Redesigning a minibinder against a bacterial restriction endonuclease

The surface this minibinder covers begins at a helix near the N-terminus of the target, a bacterial restriction endonuclease, where exposed aliphatic side chains lie between charged ones. It continues over a proline-containing loop and a neighbouring helical stretch to a lysine on a beta strand. The binder is a 64-residue chain that lays two helices across this area.

Target sequence: MGSADLDPIDLLVEVIKDHTPESIWTDSPFAGYRLVGNTNRGEIGEDFIRRYLKQARISVGNGSRVTPTDLWIAGVQFEVKTASLGANGTFQFNHVRLDKQYRYLLCLGICPHSIVFSAWRKGALSEGEAGTLVRMAEGQSTTHKLTKKLADMKPIEELPRWIHDEIVDRA

Starting design: GMSPEEEEREQAFLLSELLSAFSRYRRAEARAKASGSDEDEDADQEALDITQYWLERVEAFRRR

Co-folded model of the target and the binder:
């Protein structure tokens, strides 16, 4: 065989690759994050937000006795959802609950080479201002899916100022 | 260093994971196209992400 011929294993891999859309995660430092289960993604996302905001000198802690995993930012209860950028250019933030006690929803988006966010008052979610909110199961569930395009998200570096403008300055 | 036997086992594992992921992706893609439902589209995207991951793992192993 000449050097231009692929061995059978490499050839089969090339055939599979040709029938698989190209990954946006090639060379991404976050490529392995795509396989983390949803619960673990949530824990990682919350811990990232806690540490990031602490660096920006914003008070972050747990609520008193409500739930130990709630995130309290500047004294206000947040629900945090984390998702990875999909091949179609959107984030799917699953299992958004409108019947939970929180004031704000913080959506953390992981991209191949960046981190983005979107944040909304809970009331804005029920009014549709955060975007398309689709019930995930007919008649049986209070959970929803929030779909956001990458273009509708803000760079994570803007999050500390958003918190100051929206929460600290409005207190 | 990995022995030749360890390399063969690792390759077999990676190829098995890739083939399984690819099979699931093709079925999920077909289901999403047929139904158009949000649940099937989410499953299709997840299966695609897993297939792309194992493709990257196999390629990296073959090129090491």
């Amino acid at each position: 065989m000449g050097s231009a011929d692929l061995d059978p294993i490499d050839l089969l891999v090339e055939v599979i690759k040709d029938h698989t859309p190209e990954s946006i995660w090639t060379d991404s430092p976050f490529a392995g994050y795509r396989l983390v289960g949803n619960t673990n993604r949530g824990e990682i996302g919350e811990d990232f937000i806690r540490r990031y905001l602490k660096q920006a000198r914003i008070s972050v802690g747990n609520g008193s006795r409500v739930t130990p995993t709630d995130l309290w930012i500047a004294g206000v209860q947040f629900e945090v959802k984390t998702a990875s950028l999909g091949a179609n250019g959107t984030f799917q933030f699953n299992h958004v609950r409108l019947d939970k006690q929180y004031r704000y929803l913080l959506c953390l988006g992981i991209c191949p080479h960046s981190i983005v966010f979107s944040a909304w008052r809970k009331g804005a979610l029920s009014e549709g201002e955060a975007g398309t909110l689709v019930r995930m199961a007919e008649g049986q569930s209070t959970t929803h899916k929030l779909t956001k395009k990458l273009a509708d998200m803000k760079p994570i570096e803007e999050l500390p100022r958003w918190i100051h403008d929206e929460i600290v300055d409005r207190a | 260093g990995m022995s030749p036997e360890e390399e063969e086992r690792e390759q077999a594992f990676l190829l098995s994971e890739l083939l399984s992921a690819f099979s699931r992706y093709r079925r999920a893609e077909a289901r999403a196209k047929a139904s158009g439902s949000d649940e099937d589209e989410d499953a299709d995207q997840e299966a695609l992400d897993i297939t792309q991951y194992w493709l990257e793992r196999v390629e990296a192993f073959r090129r090491r």

On binder helix 1, L15, L18, F22 and Y25 cover target I9, I16, H19 and P21. Helix 2 runs from target K145, past R34 and L35, to D7 and D10. However believable they look, the structures and binding effects here are all computed, not measured. Each round modifies the current lead, which at first is the starting design.

Round 1. D38F replaces an aspartate early in helix 2 that lies against target K145 and forms a salt bridge with it. Predicted binding is essentially unchanged, so D38 stays. The phenylalanine makes a backbone hydrogen bond to K145, and farther along, binder E56 loses its salt bridge to target R34. The charge at position 38 appears dispensable.

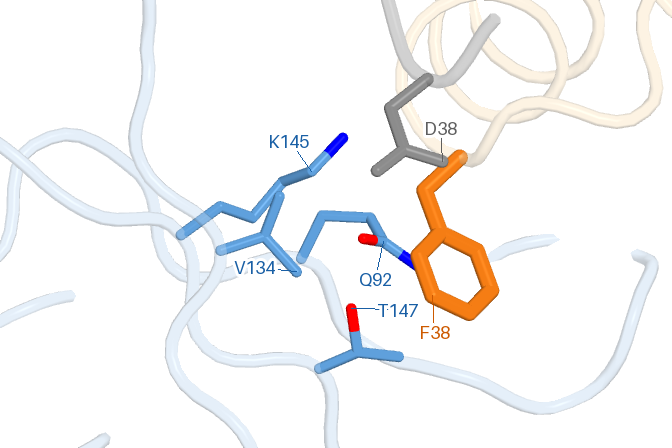
D38F near target Q92, V134, K145 and T147, with the old side chain in gray, the new one in orange and target residues in blue. Only one of the repeated predictions is pictured each time, with dashes for its possible hydrogen bonds; the text follows the consensus of the predictions, so the two can differ.

Round 2. Y53F removes the hydroxyl from a helix 2 tyrosine resting on target L35. Predicted affinity holds about level, and the substitution is not kept. Phenylalanine still meets L35, which suggests that the ring is enough for this contact.

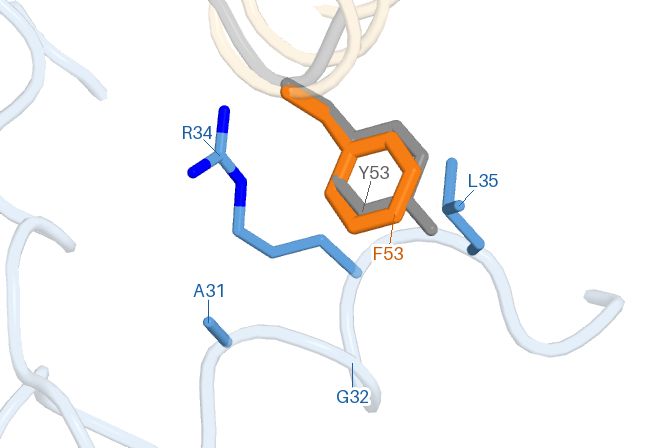
Y53F beside target A31, G32, R34 and L35.

Round 3. L18Y/E56F/R62H alters both helices. Binder L18 sits on target I16, binder E56 hydrogen bonds to target S23 and pairs with R34, and binder R62 bridges to target D7 and D10 while touching I9. Predicted affinity falls sharply, and the set is dropped. The binder can no longer be placed reliably, so there are no new contacts to read. Lost salt bridges and crowding at target I16 are both plausible causes.

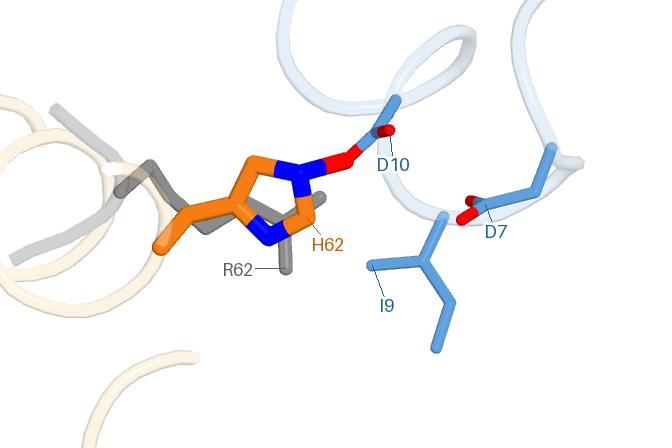
R62H with target D7, I9 and D10.

Round 4. R26Q/L48Y/E56T changes an arginine that grazes target H19, a leucine lying on target P21, and the glutamate that engages target S23 and R34. Predicted binding is greatly reduced, and the current lead stands. No dependable binding mode emerges. Tyrosine may be too bulky beside the proline, or threonine too short and uncharged to replace the glutamate, but these effects cannot be separated.

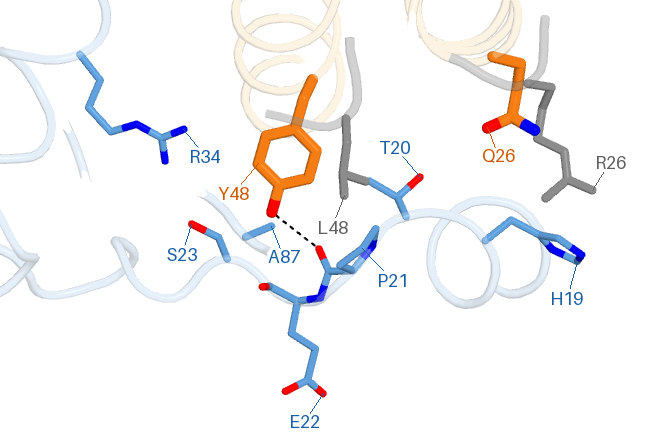
L48Y and R26Q around the target segment from H19 to S23.

Round 5. L15W/E39W puts tryptophan in place of a helix 1 leucine that contacts target I9 and a helix 2 glutamate just within reach of target M136. The result is a large fall in predicted affinity, and neither is retained. The modelled complex is too uncertain to interpret, though one or both indoles may simply lack room.

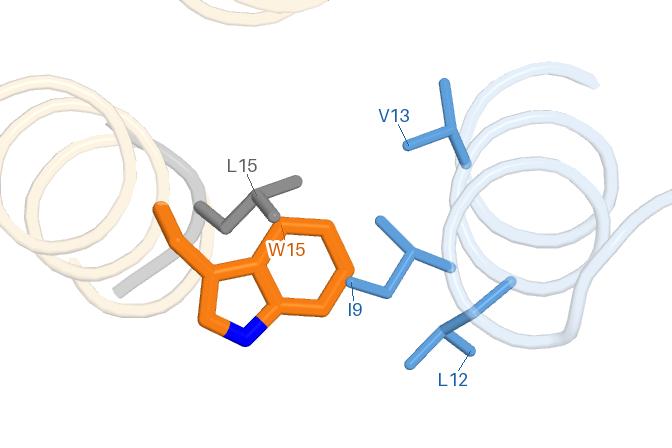
L15W facing target I9, L12 and V13.

Round 6. M2L/E7D/R26M involves two residues near the binder's N-terminus that have no lasting target contact, plus the helix 1 arginine at the edge of target H19. Predicted binding stays about the same, and the set is not adopted. None of the new side chains engages the target steadily, and binder Q45 loses touch with target G86. These positions seem to contribute little.

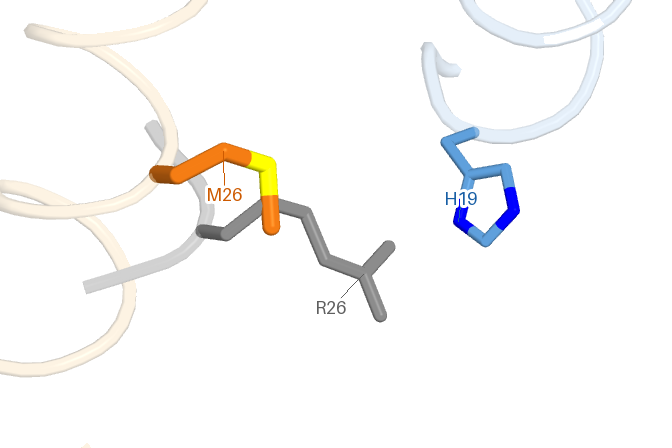
R26M next to target H19.

Round 7. R26L/I50V revisits the arginine near target H19 and trims a helix 2 isoleucine that leans on target L35. There is no appreciable change in predicted affinity, so the starting design remains the current lead. Valine still reaches L35, while the new leucine finds no regular partner. The salt bridge from binder E56 to target R34 disappears as in round 1, again at no evident cost.

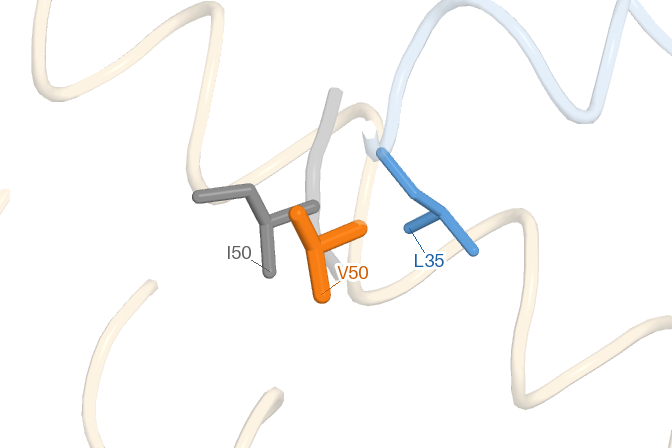
I50V alongside target L35.

Round 8. L18V/F22I/L55F reshapes a hydrophobic cluster in the binder: L18 touches target I16, F22 covers target I16 and H19, and L55 lies against target K17 and T20. Predicted affinity falls steeply, and all three are discarded. The prediction settles on no trustworthy arrangement. All the replacements are nonpolar, so shape probably matters here, and beta-branched valine and isoleucine may also be less comfortable in helix 1.

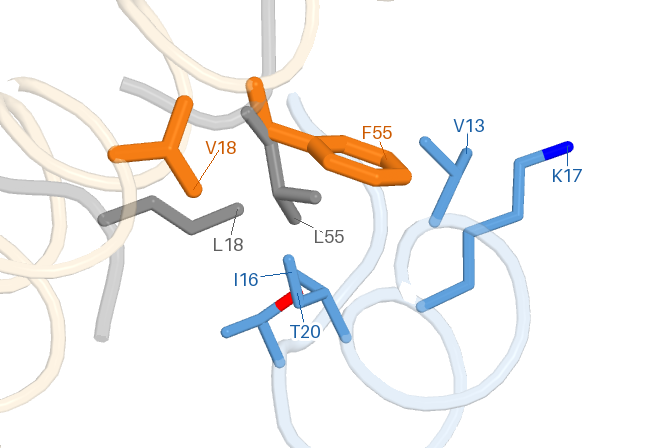
L55F and L18V with target V13, I16, K17 and T20.

Round 9. D42E/W54Y, on helix 2, lengthens an aspartate paired with target K145 and replaces a tryptophan that has no consistent target contact. Predicted binding is improved, and this becomes the current lead. E42 hydrogen bonds to target N38 and N94, binder E41 picks up a salt bridge to K145, and Y54 brushes target L35. Binder D38 also gains contact with target M136, although binder E39 now lies near the like-charged target E138. The longer reach of glutamate is an attractive explanation, but neither substitution is tested alone.

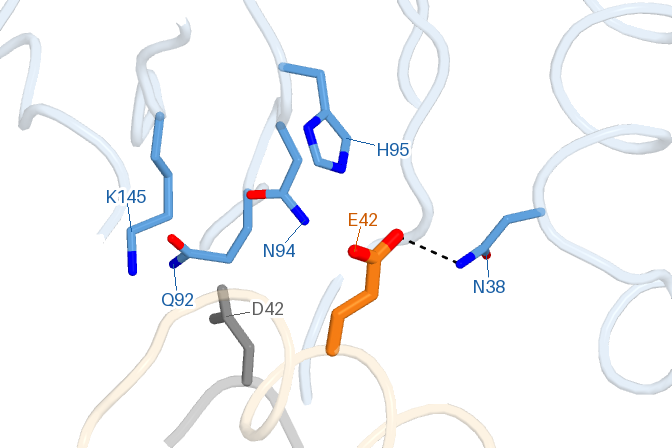
D42E among target N38, Q92, N94, H95 and K145.

Round 10. E6D/Q52E/Y53F combines a helix 1 site that does not regularly touch the target with two on helix 2. Binder Q52 hydrogen bonds to the backbone of target P21 and E22, as well as to R34, and touches S23. Binder Y53 rests on target A31 and L35. Predicted binding is severely reduced, and the set is rejected. No credible docked structure remains. Since Y53F was tolerated in the starting design, suspicion falls on Q52E: an amide can donate hydrogen bonds to backbone carbonyls, whereas a carboxylate cannot. This round does not isolate it, however.

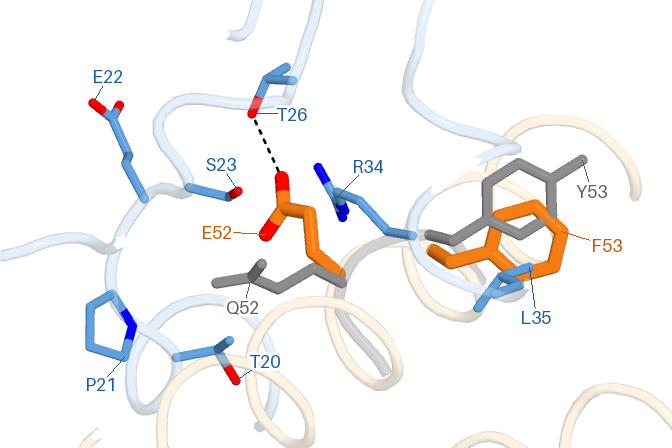
Q52E and Y53F near target P21, E22, S23, R34 and L35.

Round 11. E46N shortens and neutralizes a helix 2 glutamate that lies against target N38 and hydrogen bonds to it. Predicted affinity hardly moves, and E46 stays. Asparagine preserves the hydrogen bond, so a neutral polar group seems sufficient. The close approach of binder E39 to target E138 also goes away, with no net benefit.

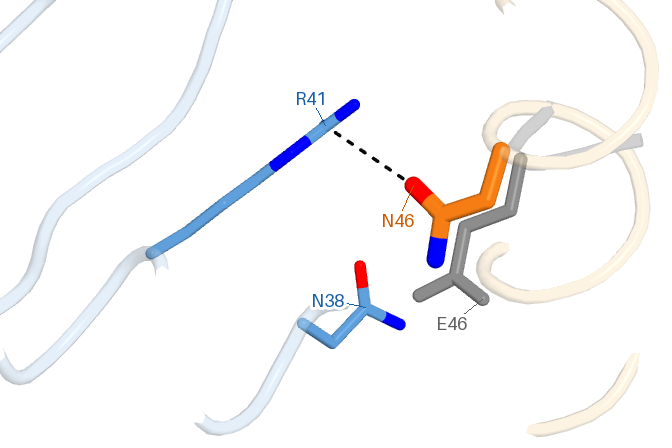
E46N with target N38 and R41.

Round 12. D38G/E39D/F61L changes both ends of helix 2. Binder D38 touches target M136 and pairs with K145, binder E39 sits against target E138, and binder F61 has no stable contact. Predicted affinity rises substantially, and all three enter the current lead. G38 forms a backbone-to-backbone hydrogen bond with M136, and D39 leaves E138 to hydrogen bond with target H95. Binder Y53 adds contacts with target G32 and R34, while binder L55 loses one with target I16. Glycine may let the main chains approach, and the shorter acid may ease repulsion, but the gain belongs to the set as a whole.

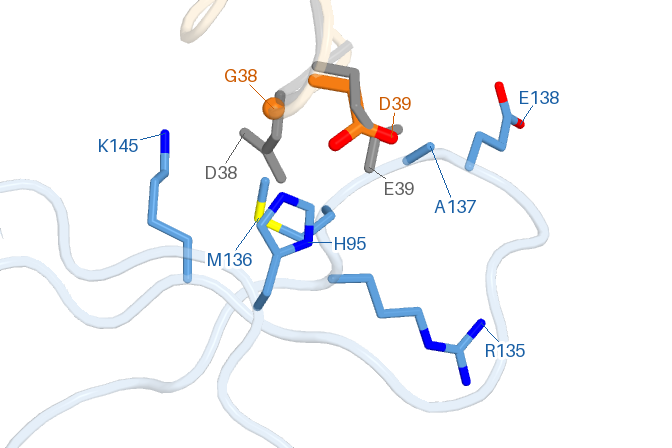
D38G and E39D near target H95, M136, E138 and K145.

Round 13. E59I replaces a glutamate late in helix 2 that lies along target K17 and forms a salt bridge with it. Predicted affinity rises, and the substitution is carried forward. Isoleucine keeps contact with K17 and adds target V13, although binder I50 comes away from target L35. An exposed salt bridge is often worth little in water, so covering the valine and the lysine's aliphatic stem is probably the better trade.

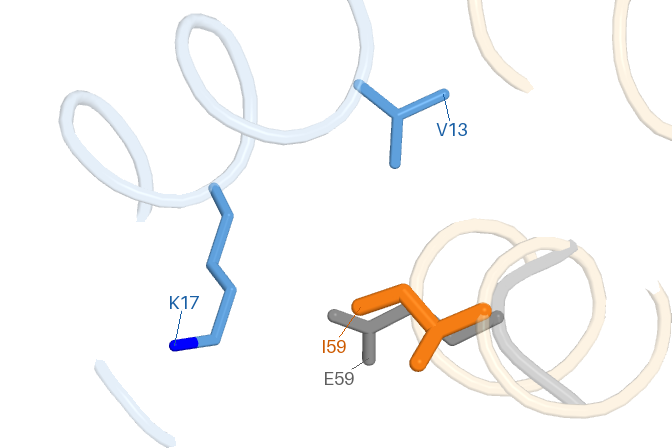
E59I facing target V13 and K17.

Round 14. Q11I/E41D changes a helix 1 glutamine that skims target I9 and shortens the helix 2 glutamate paired with target K145. Predicted binding is strongly reduced, so the current lead is kept. Neither new residue holds a target contact. Also gone are the hydrogen bonds from binder E42 and E46 to target H95 and N38, respectively, and the contact of binder Y53 with target G32. Aspartate may be too short to reach the lysine, loosening this part of the helix, though Q11I could contribute.

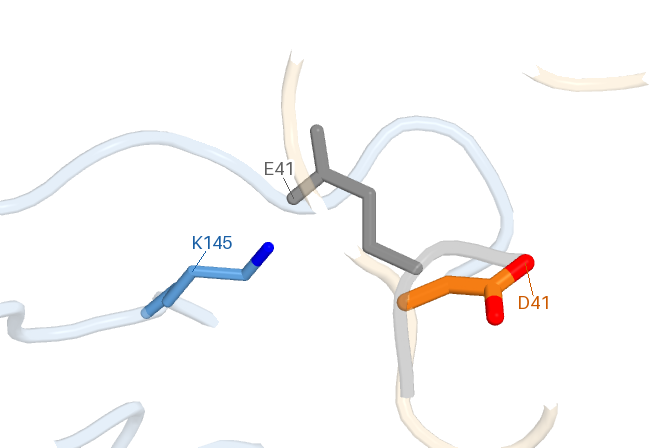
E41D beside target K145.

Round 15. L48Q/D49I/Y53A alters the middle of helix 2. Binder L48 contacts target P21, D49 touches target R34 and pairs with R41, and Y53 spans target A31, G32, R34 and L35. Predicted affinity falls a long way, and the set is dropped. The binder shifts position, with Q48 still on P21, I49 against target W25 and R34, and A53 out of contact. Binder E46 takes over target R41, and binder T51 and Q52 reach target T20, but binder E42 loses target N38, N94 and H95. Removing the ring, the charge or both likely unseats the helix.

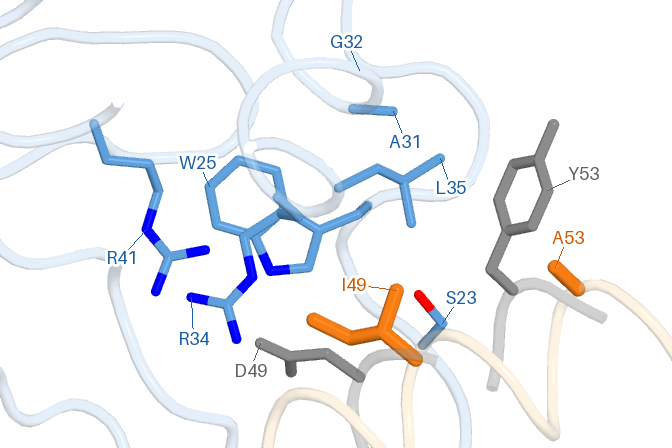
D49I and Y53A with target W25, A31, G32, R34, L35 and R41.

Round 16. I59Y puts an aromatic ring where isoleucine meets target V13 and K17. Predicted binding is reduced, and I59 stays. Tyrosine touches the same residues, and binder I50 even regains target L35, so the contacts do not explain the loss. A compact aliphatic side chain may just fit better.

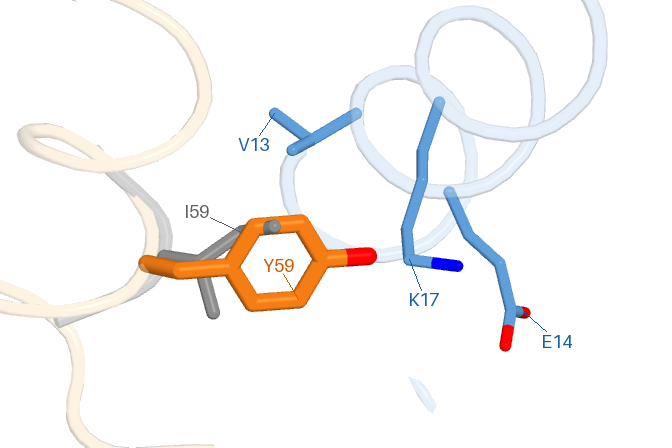
I59Y next to target V13, E14 and K17.

Round 17. Y25L replaces the helix 1 tyrosine lying on target P21. This single substitution brings a large fall in predicted affinity and is not kept. The binder's placement becomes uncertain. Aromatic rings stack well against proline, and leucine probably cannot supply the same flat face or reach.

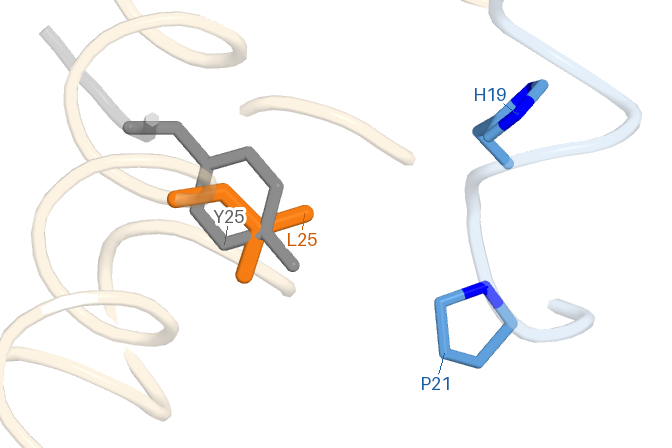
Y25L with target H19 and P21.

The best design overall comes from round 13. It carries D38G/E39D/D42E/W54Y/E59I/F61L, and its predicted binding is greatly improved over the start, with a confidently modelled interface.

Final design: GMSPEEEEREQAFLLSELLSAFSRYRRAEARAKASGSGDDEEADQEALDITQYYLERVIALRRR

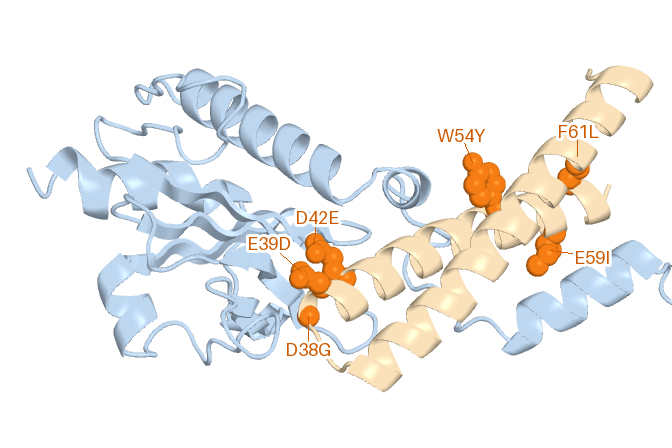
The final complex, with the target in pale blue, the binder in pale orange and side chains that differ from the start as orange spheres.

Along the target's N-terminal helix, the predictions favor closely fitted nonpolar side chains: binder L15 on target I9, binder L18 and F22 on target I16, and binder L55, V58 and I59 over target V13 and K17. At position 59, isoleucine is preferred to both glutamate and tyrosine. Binder R62 borders this patch by pairing with target D7 and D10.

In the middle, they favor tyrosine at binder position 25 against target P21 and an aromatic ring at 53 against target L35. Binder Q52 supplies an amide to the target loop's backbone, and binder D49 an acid to target R41, though the evidence for both comes from combined substitutions. Toward the target's strands, the favored combination is binder G38 against target M136, aspartate at 39, and glutamates at 41 and 42 to reach target K145 and the N38, N94 and H95 group.

Binder positions 2, 7, 26, 46 and 50 tolerate modest changes. The predictions argue against sets that put bulky aromatics in place of the interface leucines, remove the ring at 53, place an acid at 52 or shorten E41, and against trading the ring at 25 for leucine.